The surface of this plasmid mobilization protein from Weeksellaceae poses a mixed chemical problem. Its helices present leucine, isoleucine and valine side chains among lysines, arginines and glutamates, so a binder has to cover nonpolar patches while leaving the neighbouring charges paired or solvated.

The target sequence is: MNDLDQLLNEIIQKGKDTFQDYKTEKVDNKSIRISIRITERENNQLIFICEQLGISKSQFCRQLMFRKYKLPQTNKETLIVKKELANINFKLKRLTNLIKVKDPRLNQEIWNTIEVIRNLNNKIK

The starting design, a 65-residue minibinder, is: SNELYQQFMGAFARLFRNVPSVAQLIAEEGDDDGPDTIEIREILEELEEKAQKVAALLKKIYQNQ

All structures and outcomes described here are computed, and none has been tested experimentally. The binder meets the target with two helices: helix 1 runs from target K123 toward L106 and K102, and helix 2 returns from target L98 to E77. Each step mutates the parent sequence, meaning the best design up to that point.

Step 1 introduces I43F, which is expected to reduce affinity greatly. In helix 2, binder I43 rests against target K91, R94 and L95. The phenylalanine keeps K91 but leaves the others for target I88 and L92, while binder F8 and F12 lose contact with I88. The ring probably fits poorly in the space the isoleucine fills and disturbs the seating of helix 1. I43 is retained.

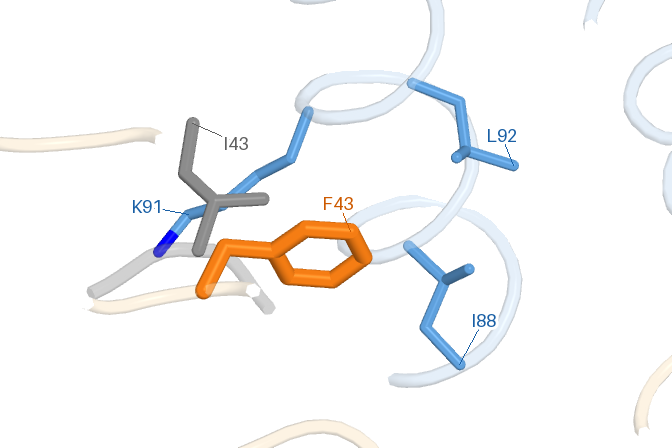
I43F is shown with the old binder laid onto the new pose, the old side chain in gray, the new one in orange and target I88, K91 and L92 in blue. Dashes in these pictures mark polar contacts in a single prediction; the text goes by what most predictions agree on, which may be fewer bonds.

In step 2, L47E is predicted to diminish binding sharply. Binder L47, a turn further along helix 2, covers target I88, K91 and L92, whereas the glutamate reaches only K91. The salt bridges from binder E46 to target K91 and from binder K50 to target E84 also disappear. Placing a carboxylate against a nonpolar patch is the likely cost, even with a lysine nearby, and the leucine stays.

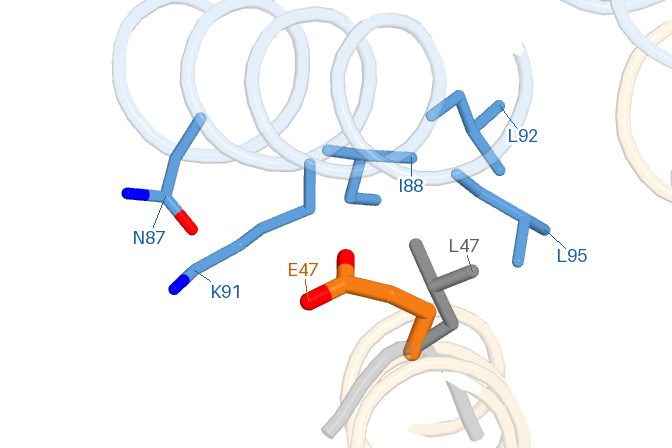
L47E is shown with target N87, I88, K91, L92 and L95.

Step 3 makes E46I, and predicted binding is essentially unchanged. The helix 2 glutamate forms a salt bridge with target K91, and the isoleucine simply lies against the same lysine. Nonpolar contact with the lysine's long side chain may compensate for the ion pair, or the pair may contribute little. The parent sequence stands.

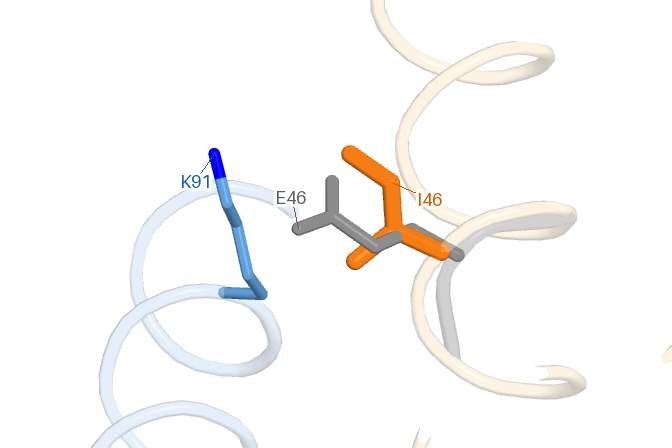
E46I is shown beside target K91.

With L25Y in step 4, the design is about as likely to bind as before, by the model. Binder L25 in helix 1 only grazes target K102, while the tyrosine leans on that residue and hydrogen bonds to its backbone. These added interactions bring no clear benefit, perhaps because water satisfies the same groups equally well. The mutation is not kept.

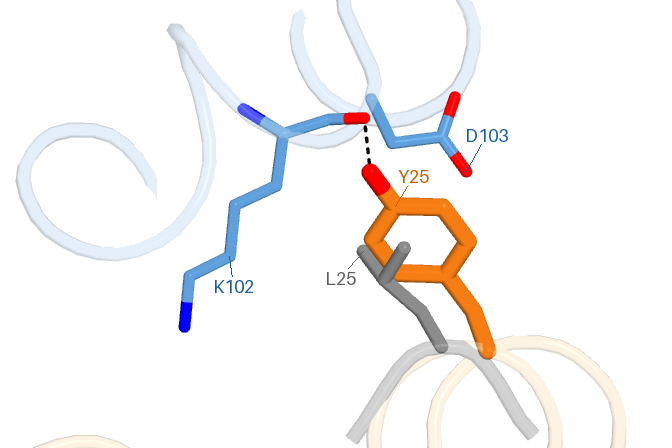
L25Y is shown with target K102 and D103.

Step 5, E46Y, leaves expected affinity about the same. The tyrosine replaces the salt bridge to target K91 with contacts to N87 and K91. The binder shifts, and its K50 loses target E84 and N87, so gains and losses may cancel. E46 remains in the parent sequence.

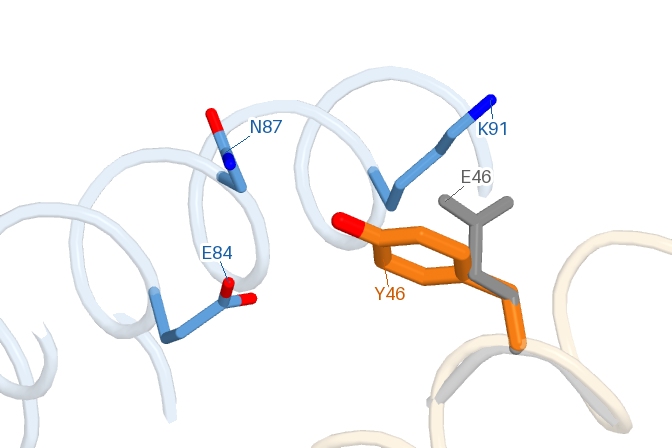
E46Y is shown with target E84, N87 and K91, with the old binder laid onto the new pose.

Step 6 combines I43M and A51Y, and the result is expected to be a far weaker binder. In the parent sequence, I43 contacts target K91, R94 and L95, and A51, also in helix 2, lies just within reach of target I88. The mutant cannot be placed reliably on the target, so its contacts offer no explanation. A tyrosine may be too large for the alanine's space, but neither mutation can be blamed alone, and both are dropped.

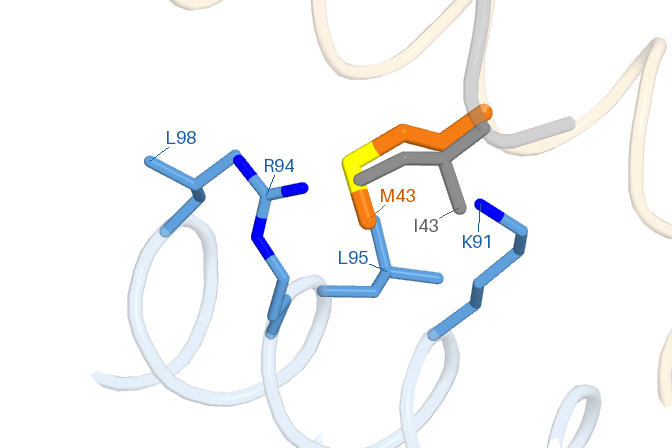
I43M is shown with target K91, R94, L95 and L98.

In step 7, F8L is predicted to boost binding. Binder F8 in helix 1 contacts target L85, I88 and L120, and the leucine keeps L85 and L120. Nearby, binder L4 gains target I124, Q7 gains target L120 and F12 gains target L85, although contacts with target V116 and I117 are lost, as is that of binder I40 with target I99. The smaller side chain plausibly lets the start of helix 1 settle more comfortably. F8L enters the parent sequence.

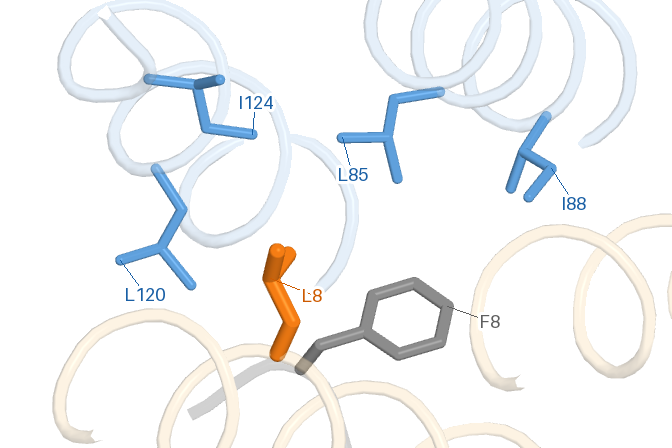
F8L is shown with target L85, I88, L120 and I124.

Step 8 introduces S21D, with no appreciable change in predicted binding. The helix 1 serine touches target L106, whereas the aspartate forms a salt bridge with target R105. Ion pairs near solvent often gain little over the hydrated charges, which may explain the even exchange. S21 is retained.

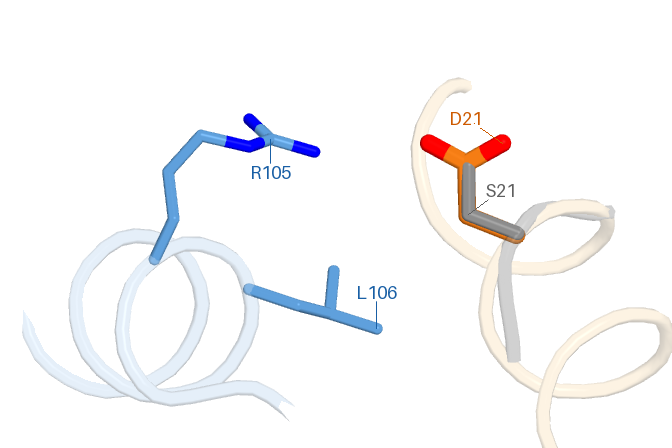
S21D is shown with target R105 and L106.

D36M, in step 9, is expected to leave affinity much as it is. Binder D36, early in helix 2, contacts target L98. The methionine extends to target K102 as well, but binder E39 loses its close packing against target R94. A longer nonpolar side chain seems to offer no net advantage here, and the aspartate stays.

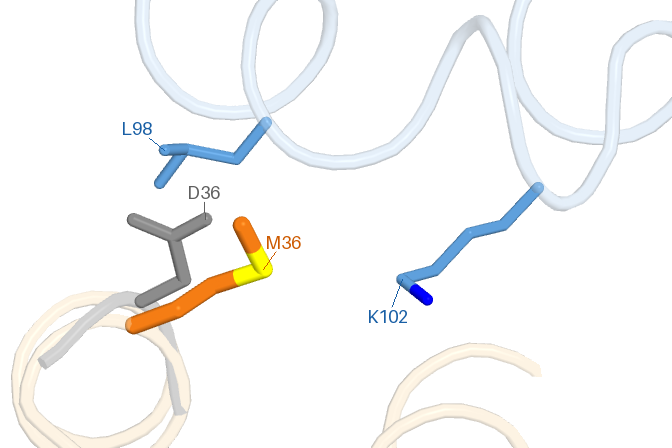
D36M is shown with target L98 and K102.

Step 10 pairs L8Y with R14H, and predicted binding is reduced. The tyrosine contacts target L85 and L120 as the leucine does, but binder F12 loses L85. At binder position 14, also in helix 1, marginal contacts with target T113 and V116 become equally marginal ones with E109 and T113. A penalty for an aromatic ring at position 8 would agree with step 7, although R14H may contribute. Neither is carried forward.

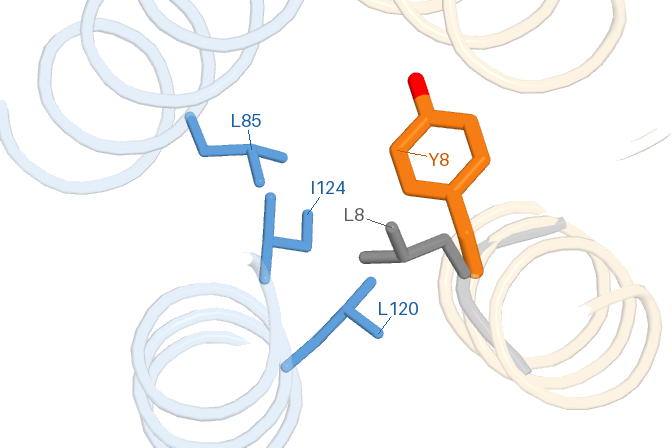
L8Y is shown with target L85, L120 and I124.

In step 11, L25P makes the design less likely to bind, by the model. In the current parent sequence, L25 rests against target K102. The proline has no consistent target contact, the binder shifts, and its F12 loses target L85. Since tyrosine is tolerated here, the probable cause lies in the backbone: proline lacks the amide hydrogen that a helix uses for hydrogen bonding. L25 is retained.

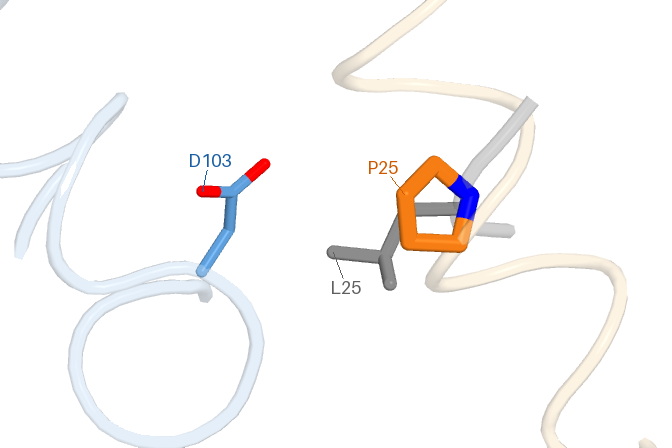
L25P is shown near target D103, with the old binder laid onto the new pose.

Step 12 makes L4D and I61R, which together are expected to reduce affinity. Near the start of helix 1, L4 covers target L120, K123 and I124; the aspartate keeps L120 and pairs with K123 but gives up I124. Near the end of helix 2, the arginine trades the isoleucine's contact with target E77 for a hydrogen bond to T78. The binder shifts, with its Q7 losing target L120 and its F12 losing target L85. The new polar interactions apparently fail to repay the lost nonpolar contact, though the two effects cannot be separated. The parent sequence stands.

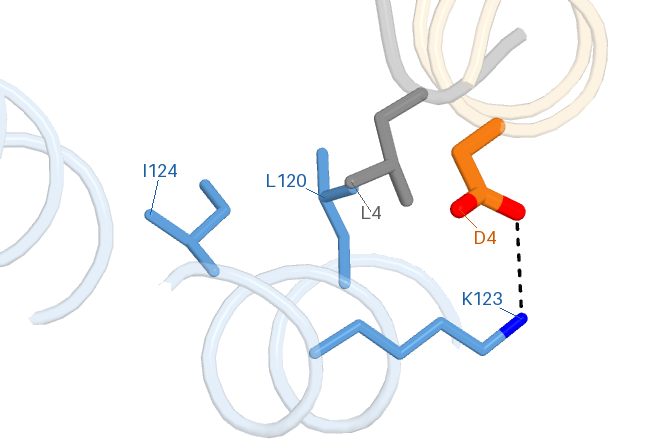
L4D is shown with target L120, K123 and I124.

Step 13 combines N18F and E46D, and predicted binding stays about level. Binder N18 in helix 1 contacts target L106, while the phenylalanine spreads across L92, L106, I110 and T113. The shorter aspartate at binder position 46 loses the salt bridge to target K91 and scarcely reaches it. A gain at one site could mask a loss at the other, or both could be neutral. Neither mutation is kept.

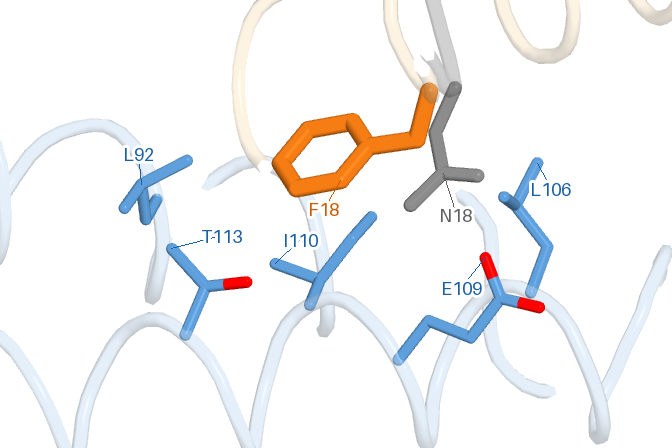
N18F is shown with target L92, L106, E109, I110 and T113.

In step 14, F12L and N18H give a design that is expected to be a stronger binder. Binder F12 in helix 1 contacts target L85 and I88, whereas the leucine makes no lasting target contact. The histidine leaves target L106 for E109, I110 and T113, and hydrogen bonds to T113. Along the same helix, R14 gains target T113, L15 gains target I88, and L8 exchanges target L85 for I124. A polar ring seems well suited to this partly polar patch, and less bulk at position 12 may help the helix reseat, but neither mutation is tested alone. Both enter the parent sequence.

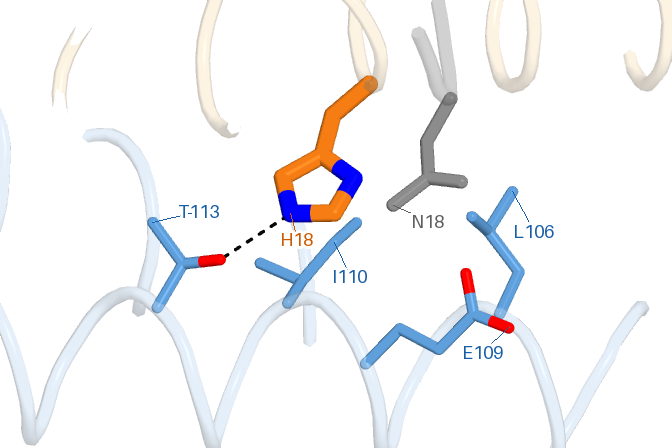
N18H is shown with target L106, E109, I110 and T113.

Step 15 introduces L15V and K53M, leaving expected affinity effectively unchanged. In helix 1, the valine keeps the leucine's contact with target I88 but no longer reaches L92. In helix 2, the methionine stays against target E84 without the lysine's salt bridge. Binder R14 gains a hydrogen bond to target T113, which may offset these losses. The mutations are not adopted.

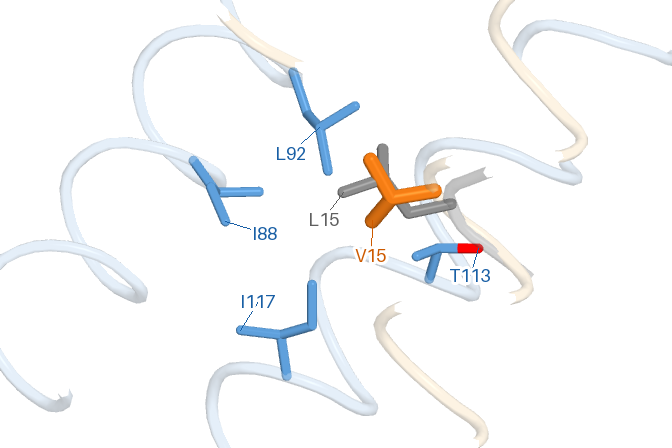
L15V is shown with target I88, L92, T113 and I117.

Step 16 pairs A51G with V54K and is predicted to diminish binding severely. The glycine loses the alanine's slight contact with target I88. Binder V54 lies against target E84 and L85, while the lysine forms a salt bridge with E84 and touches I88 but leaves L85. Binder L47 also loses target K91 and L92, and binder K50 loses target N87. Glycine may loosen helix 2, and the lysine brings charge to a nonpolar patch; either or both could be responsible. Both are discarded.

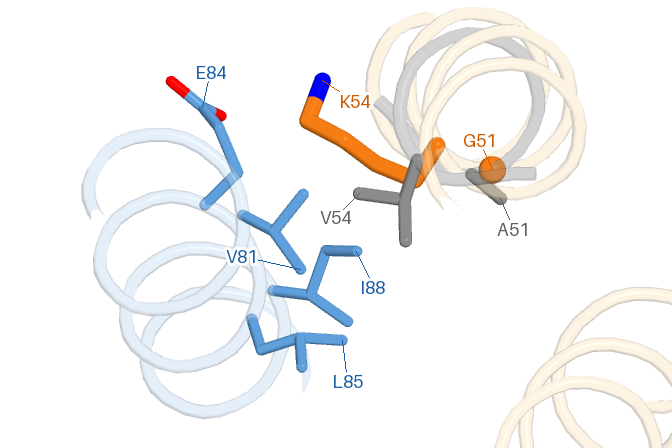
V54K and A51G are shown with target V81, E84, L85 and I88.

The best design is that of step 14, carrying F8L, F12L and N18H. It is expected to be a far stronger binder than the starting design, and its interface is predicted with confidence.

Its sequence is: SNELYQQLMGALARLFRHVPSVAQLIAEEGDDDGPDTIEIREILEELEEKAQKVAALLKKIYQNQ

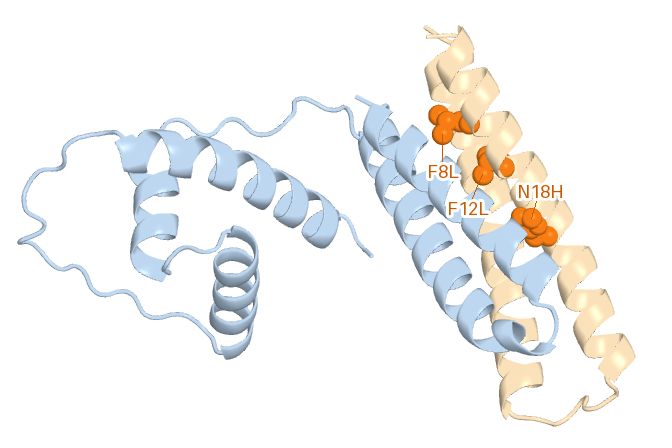
The whole final complex is shown with the target in pale blue, the binder in pale orange and the side chains that differ from the start as orange spheres.

The predictions favor a binder that covers the target's nonpolar stripe with medium-sized aliphatic side chains. On helix 2, I43 and L47 sit at the centre, over target I88, K91, L92 and L95, with binder I40, V54, L57 and L58 extending the contact. On helix 1, L4 and L8 cover target L120 and I124, and L15 and V22 continue the nonpolar face. Leucine is favored over phenylalanine at binder position 8. Leucine at 12 is favored in combination with histidine at 18, which hydrogen bonds to target T113.

Around this core, binder E29, E39 and E46 pair with target K102, R94 and K91, and binder K50, K53 and K60 with target E84 and E77. The margins appear tolerant: the single mutations at binder positions 21, 36 and 46, and tyrosine at 25, change contacts without changing predicted binding. The predictions argue against phenylalanine at binder position 43, a negative charge at 47 and proline within helix 1. With less certainty, because the evidence comes from paired mutations, they also discourage replacing binder A51 with tyrosine or glycine, or trading the nonpolar side chains at binder positions 4, 54 and 61 for charged ones, even where a new salt bridge or hydrogen bond results.